The target was a DUF5615 domain-containing protein from a Hyphomonadaceae bacterium.

Target sequence: MRFLVDTNLPPALATWLIARGQEARHAAVVLSPQADDRAIWAEAIATGAVVITKDSDYLDLAARVGGARVVLLRCGNLKLAPFRAWFEARWPTVEGLLDLGETALELR

Starting minibinder: QKLKKKLKAALRFLRKLMKDGYRVVAQLLPDGRVRLRIEDENGDVKIEDLDDKMMKKLEKKDKKNKKVNLRIIVDEDDDGGIIITFQIMKQ

Structure prediction before any mutation:
Amino acid sequence: MRFLVDTNLPPALATWLIARGQEARHAAVVLSPQADDRAIWAEAIATGAVVITKDSDYLDLAARVGGARVVLLRCGNLKLAPFRAWFEARWPTVEGLLDLGETALELR
Amino acid sequence: QKLKKKLKAALRFLRKLMKDGYRVVAQLLPDGRVRLRIEDENGDVKIEDLDDKMMKKLEKKDKKNKKVNLRIIVDEDDDGGIIITFQIMKQ
């Protein structure tokens, strides 16, 4: 699957996804460090990417606009190693749900 | 994969159940059971745990095929098991 990692998430998340055989890019690199949610959503639609974000506004974009998919992270302020462990514990479930065609996931 | 098969079965069951217009919140538990929280028109709440056999029996009836948009929450229980909660998204 293809992922677009929101500007306020670590670029390392894209690296972890690539290591798991996915395509992933960071929005600050492919768009702008100042890209807003509408620009990121439009890029996700154009490329068929799933957006990964901490911003709950993307749930509204998924419901009202559609055309792309979203994974919302509710992990708080974790340092990088705990963040990786938290994400990787949930990844098999996230991958399975996305493979089954679900469009909006929230990870807590 | 066994996880993906469990997810697929749970999603199929829940989409059929939830499209019938009840206020339902469902959780897929780490042991594979589905916990339902059903609220009726009077606001009364009932909680039921269903296994695979019970889900199959309830699935046998009916009119289906309305798409239901779900809010899906992936969380951890106290023992590190993954719990998946399904809620109807507001239109």

Every structure and outcome here was computed, so "above" and "below" compare predicted interfaces, not measured affinities.

## Round 1: positions 7, 15, 73 and 74

The binder received phenylalanine in place of Leu7, glutamate in place of Arg15, methionine in place of Ile73 and alanine in place of Val74. It scored far below the starting design, with no reliable placement on the target.

Originally, Leu7 in the binder's first helix lay against target Gly96 and Leu97, and Arg15 formed a salt bridge with target Glu102. On the fourth strand, Ile73 met target Glu106 and Arg108, while Val74 met target Arg90, Thr93 and Leu107. Reversing a paired charge and shrinking a packed side chain were both plausible causes.

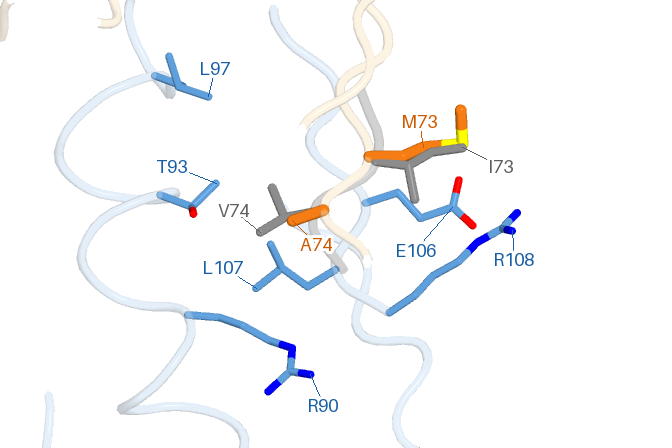
Alanine in place of Val74 and methionine in place of Ile73 near target Arg90, Thr93, Glu106 and Leu107, with old side chains gray, new ones orange and target residues blue. Here and below, any dashes link polar atoms that lie close in one sampled model; some don't hold up in repeat predictions, and the text doesn't count them.

## Round 2: positions 4, 15, 73 and 76

Arginine in place of Lys4, lysine in place of Arg15, arginine in place of Ile73 and aspartate in place of Glu76 together scored far below the start.

No dependable complex emerged. Binder Lys4, Arg15 and Glu76 had formed salt bridges with target Asp99, Glu102 and Arg90, respectively. Their replacements kept the charges but altered the reach, and the new Arg73 may have been repelled by target Arg108.

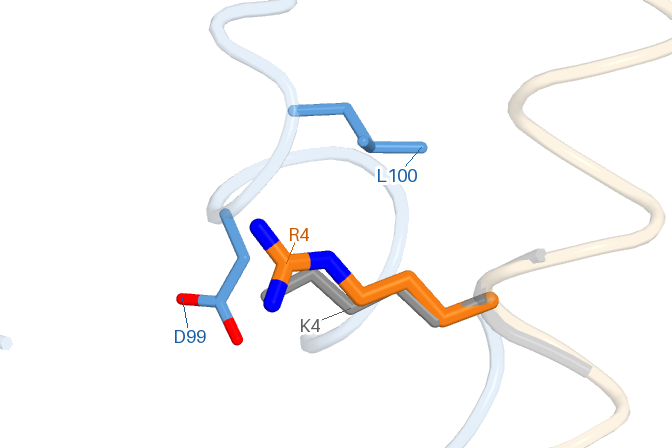
Arginine in place of Lys4, with target Asp99 and Leu100.

## Round 3: position 74

With only asparagine in place of Val74, the design scored far below the start and could not be placed with confidence.

Valine had rested against target Arg90, Thr93 and Leu107, while its backbone hydrogen-bonded to the backbone of target Glu106 and Arg108. Asparagine is similar in size but polar, which suggested that this strand pairing needed a nonpolar side chain beside it.

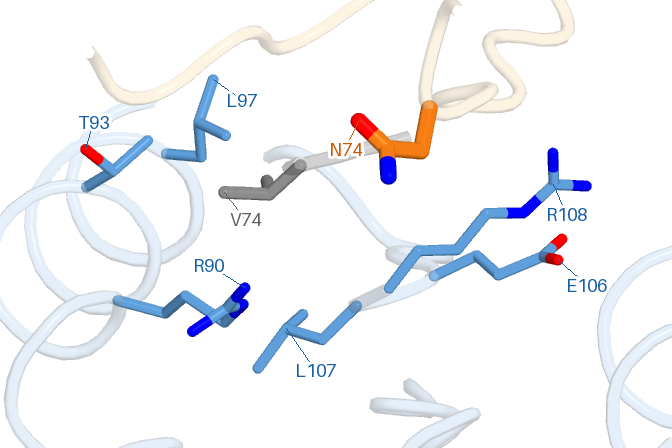
Asparagine in place of Val74, overlaid on the earlier pose beside target Arg90, Thr93 and Leu107.

## Round 4: positions 70, 71, 82 and 84

This round combined phenylalanine in place of Leu70, leucine in place of Arg71, methionine in place of Ile82 and glycine in place of Ile84. The result scored below the start.

Leu71 touched target Leu59 and Ala104 but gave up arginine's salt bridge to target Glu106. Both isoleucines had contacted target Thr93, whereas Met82 met target Ala89 and Arg90 and Gly84 had no lasting partner. Position 70 still only grazed the target. Some contacts appeared elsewhere, but binder Glu76 lost its bridge to target Arg90, and the losses apparently outweighed the gains.

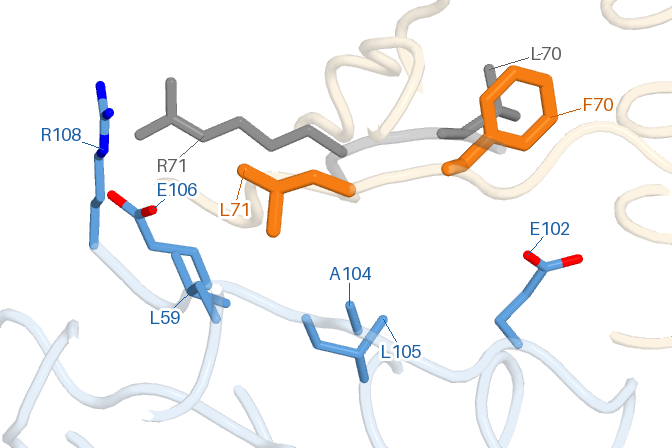
Leucine in place of Arg71 and phenylalanine in place of Leu70, with target Leu59, Glu102, Ala104 and Glu106.

## Round 5: position 71

Glutamate in place of Arg71 scored below the start, which remained the running best.

The arginine had paired with target Glu106 despite lying near the positive target residues Arg74 and Arg108. Glutamate removed those like-charge pairings but put a negative charge beside Glu106. The salt bridge seemed to be worth more than the relief.

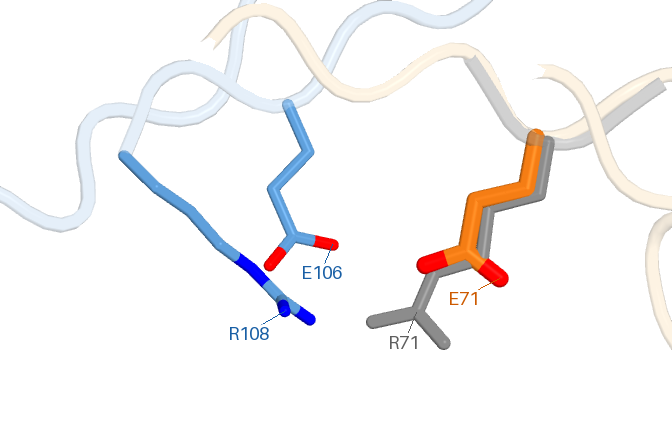
Glutamate in place of Arg71, with target Glu106 and Arg108.

## Round 6: positions 8, 9, 23 and 74

The binder received aspartate in place of Lys8, isoleucine in place of Ala9, glutamate in place of Arg23 and isoleucine in place of Val74. It scored above the start, and all four substitutions were carried forward as the running best.

Ile74 kept valine's contacts and backbone hydrogen bonds and also reached target Val94, Leu97 and Leu105. Asp8 lay against target Leu100 as lysine had, and positions 9 and 23 had no persistent target contact. Fuller packing of the hydrophobic patch by isoleucine's extra carbon was the likeliest explanation, although that substitution was never tested alone.

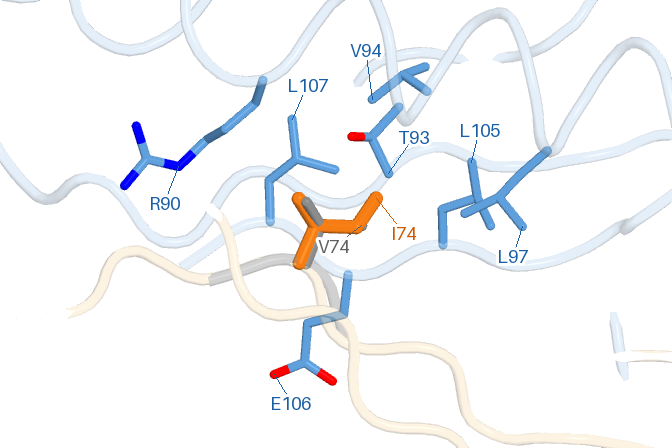
Isoleucine in place of Val74, with target Thr93, Val94, Leu97, Leu105 and Leu107.

## Round 7: positions 11, 15, 70 and 72

Alanine in place of Leu11, tyrosine in place of Arg15, glutamate in place of Leu70 and glutamine in place of Ile72 scored far below the running best.

The prediction settled on no convincing arrangement. Binder Ile72 had sat against target Leu97, Glu102 and Leu105, so glutamine brought a polar group to a largely greasy spot. Removing both Leu11's packing and Arg15's charge pairing at target Glu102 probably added to the cost.

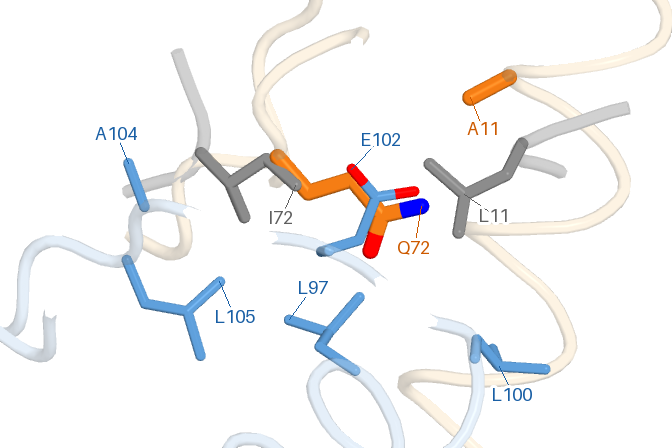
Glutamine in place of Ile72 and alanine in place of Leu11, overlaid on the earlier pose near target Leu97, Glu102 and Leu105.

## Round 8: positions 8, 23, 57 and 85

Next came lysine in place of Asp8, glutamine in place of Glu23, glutamate in place of Lys57 and isoleucine in place of Thr85. This set scored far below the running best.

Position 8 still touched target Leu100, and the other three stayed out of steady contact. Binder Ile72 gained a backbone hydrogen bond to target Ala104, while binder Leu3 lost touch with target Thr93. These small changes did not explain so large a drop.

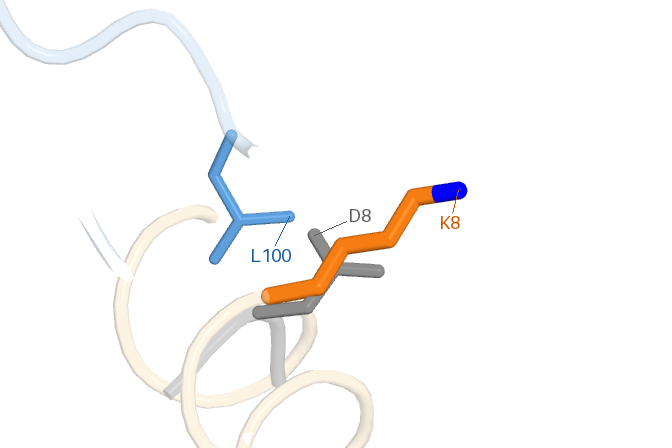
Lysine in place of Asp8, with target Leu100.

## Round 9: positions 74, 75, 76 and 84

A variant with alanine in place of Ile74, asparagine in place of Asp75, aspartate in place of Glu76 and alanine in place of Ile84 scored far below the running best, and its position on the target was uncertain.

The alanines cut back side chains that had covered target Thr93 and the adjoining hydrophobic patch. The other substitutions removed a negative charge beside target Arg108 and shortened the partner of target Arg90. Any of these could have contributed.

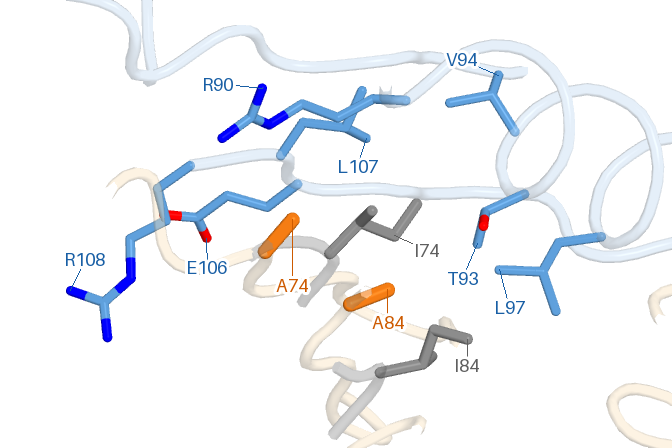
Alanine in place of both Ile74 and Ile84, with target Arg90, Thr93, Leu97 and Leu107.

## Round 10: positions 4, 8, 73 and 74

This round put glutamate in place of Lys4, tryptophan in place of Asp8, methionine in place of Ile73 and tyrosine in place of Ile74. The design scored far below the running best.

No trustworthy complex was available to inspect. Lys4 had paired with target Asp99, which glutamate would tend to repel, and tyrosine may have been too bulky for the space isoleucine filled among target Thr93, Leu97 and Leu107.

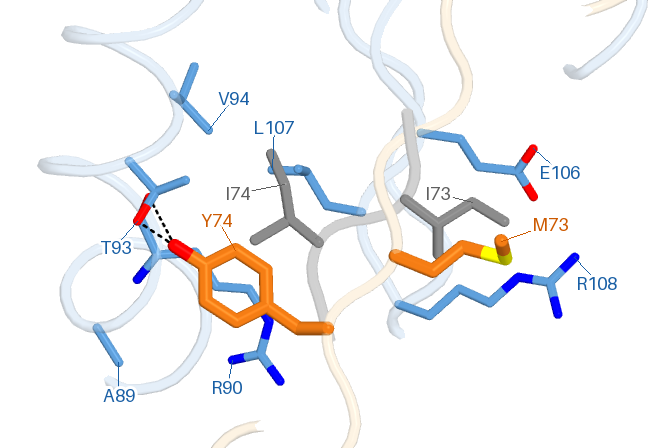
Tyrosine in place of Ile74 and methionine in place of Ile73, with target Arg90, Thr93, Glu106 and Leu107.

## Round 11: positions 7, 71, 74 and 82

Lysine in place of Leu7, asparagine in place of Arg71, arginine in place of Ile74 and tyrosine in place of Ile82 scored far below the running best, leaving no clear binding mode.

Binder Leu7 and Ile74 had both covered target Leu97, and burying charges there was probably costly. Asparagine also lacked the charge that had paired Arg71 with target Glu106. Ile82 had only brushed the target.

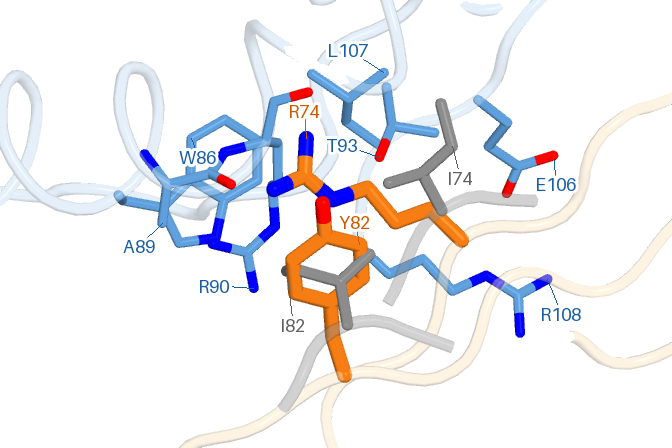
Arginine in place of Ile74 and tyrosine in place of Ile82, overlaid on the earlier pose near target Trp86, Arg90 and Thr93.

## Round 12: position 70

The sole substitution, valine in place of Leu70, scored below the running best.

Leucine's faint contact with target Ala104 disappeared, as did the contact between binder Leu3 and target Thr93. The shorter side chain may have subtly changed how the binder sat, but the contacts offered only a weak explanation.

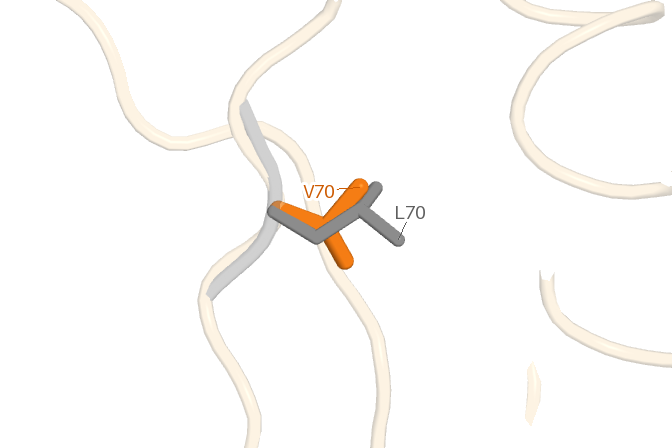
Valine in place of Leu70, with no target residue near enough to draw.

## Round 13: position 74

With tryptophan in place of Ile74, the design scored below the running best.

The binder shifted. Trp74 lay against target Ala89 and Arg90, without isoleucine's hydrophobic patch or backbone hydrogen bonds, and binder Ile73 and Asp75 lost target Glu106 and Arg108, respectively. Binder Leu11 and Leu70 picked up target Leu97, perhaps partly compensating. The ring seemed too large to fit while the strands stayed closely paired.

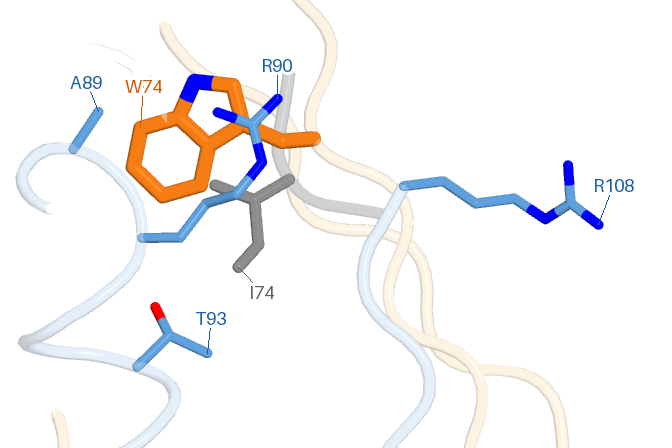
Tryptophan in place of Ile74, with the old binder overlaid on the new pose near target Ala89, Arg90, Thr93 and Arg108.

## Round 14: positions 8, 61, 83 and 87

The binder received lysine in place of Asp8, glutamate in place of Lys61, leucine in place of Ile83 and phenylalanine in place of Gln87. It scored far below the running best.

Position 8 kept its contact with target Leu100, and the others had no regular target partner before or after. The contacts left this result unexplained.

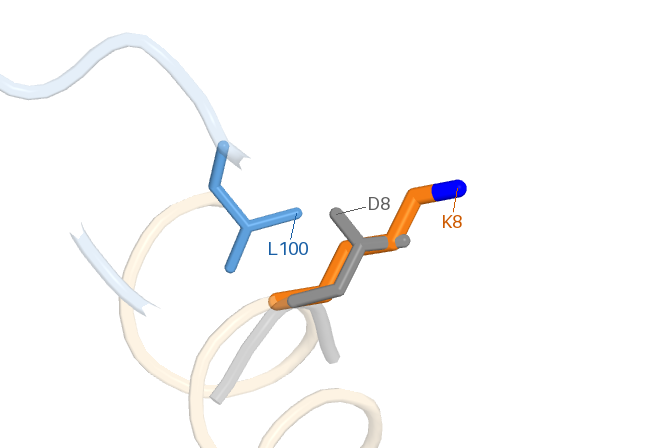
Lysine in place of Asp8, beside target Leu100.

## Round 15: positions 11, 73, 74 and 84

Phenylalanine in place of Leu11, leucine in place of Ile73, arginine in place of Ile74 and leucine in place of Ile84 together scored far below the running best.

The binder could not be positioned reliably. Three substitutions kept hydrophobic character, so the main suspect was a charge where Ile74 had met target Leu97, Leu105 and Leu107. As in round 11, however, arginine was not tested alone.

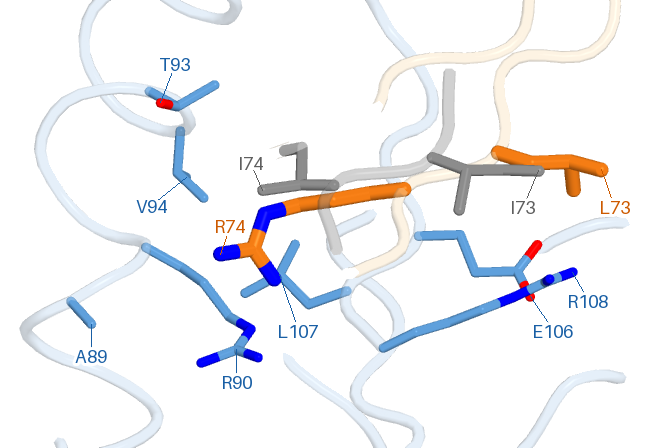
Arginine in place of Ile74 and leucine in place of Ile73, overlaid on the earlier pose near target Arg90, Val94, Glu106 and Leu107.

## Round 16: position 14

Alanine in place of Leu14 scored far above the running best and was carried forward.

Neither residue made lasting contact with the target, so the effect appeared indirect. Binder Leu7 gained target Thr93, and binder Leu11 gained target Leu97 and Leu100. In exchange, binder Leu3 lost target Thr93, Lys4 lost its salt bridge to target Asp99, and Ile74 lost target Val94. The smaller side chain may have let the first helix settle its leucines more snugly against the target helix.

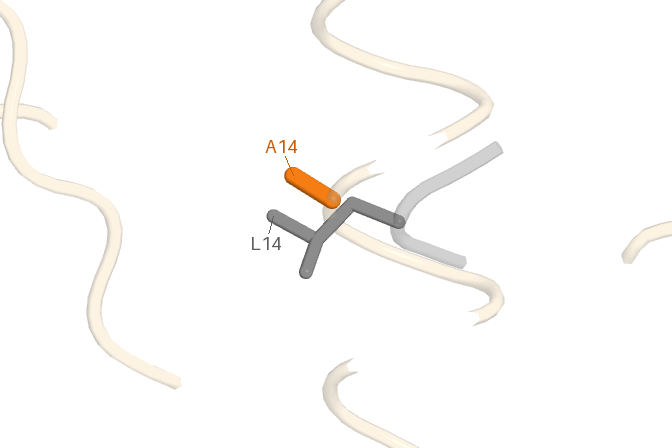
Alanine in place of Leu14, with no target residue close enough to show.

## Round 17: position 8

On its own, lysine in place of Asp8 scored about level with the running best, so aspartate stayed.

Both residues touched target Leu100, and charge seemed to matter little there. This hinted that the drops in rounds 8 and 14 involved the accompanying substitutions, although those designs still had Leu14.

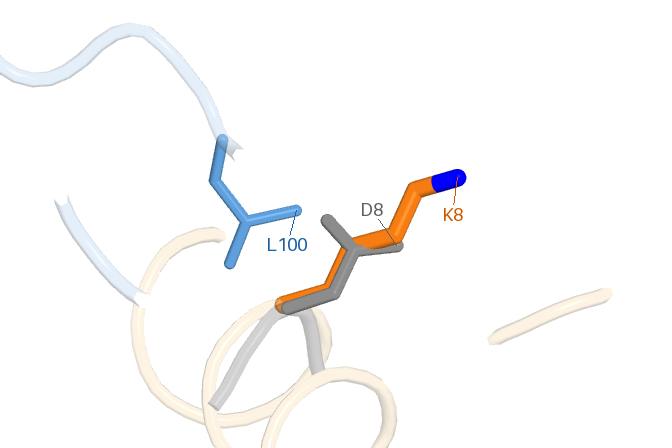
Lysine in place of Asp8, next to target Leu100.

## The overall best and what the predictions favored

The design from round 16 was the overall best, scoring far above the start with a confidently predicted interface. It carried Asp8, Ile9, Ala14, Glu23 and Ile74.

Final sequence: QKLKKKLDIALRFARKLMKDGYEVVAQLLPDGRVRLRIEDENGDVKIEDLDDKMMKKLEKKDKKNKKVNLRIIIDEDDDGGIIITFQIMKQ

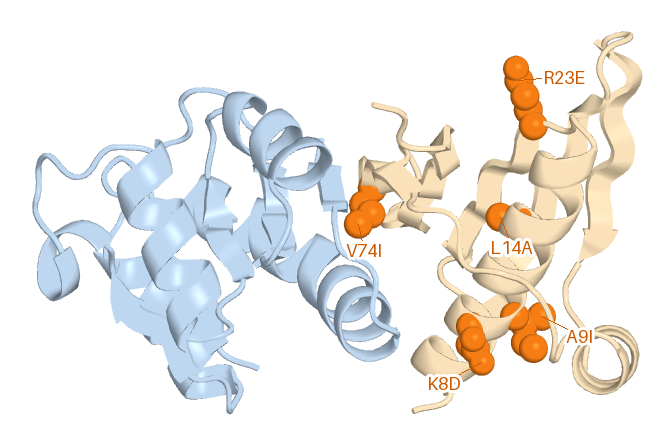
The whole final complex, with the target pale blue, the binder pale orange and side chains that differ from the start as orange spheres.

The predictions favored a binder strand whose positions 72 and 74 paired with the backbone of target Ala104, Glu106 and Arg108 and laid branched hydrophobic side chains over target Leu97, Leu105 and Leu107. Isoleucine at 74 featured in the best designs, while every variant with a tiny, polar, charged or aromatic residue there scored lower. Alongside that strand, they favored helix residues Leu7 and Leu11 against target Thr93, Leu97 and Leu100, with a small alanine at binder position 14.

Around this core, the best design paired binder Arg15 with target Glu102, Arg71 with target Glu106, and Asp75 and Glu76 with target Arg90, though only position 71 was tested alone. Binder position 8 accepted either charge. The predictions argued against reversing the charge at 71, shortening Leu70 to valine, or bringing polar side chains into the hydrophobic center.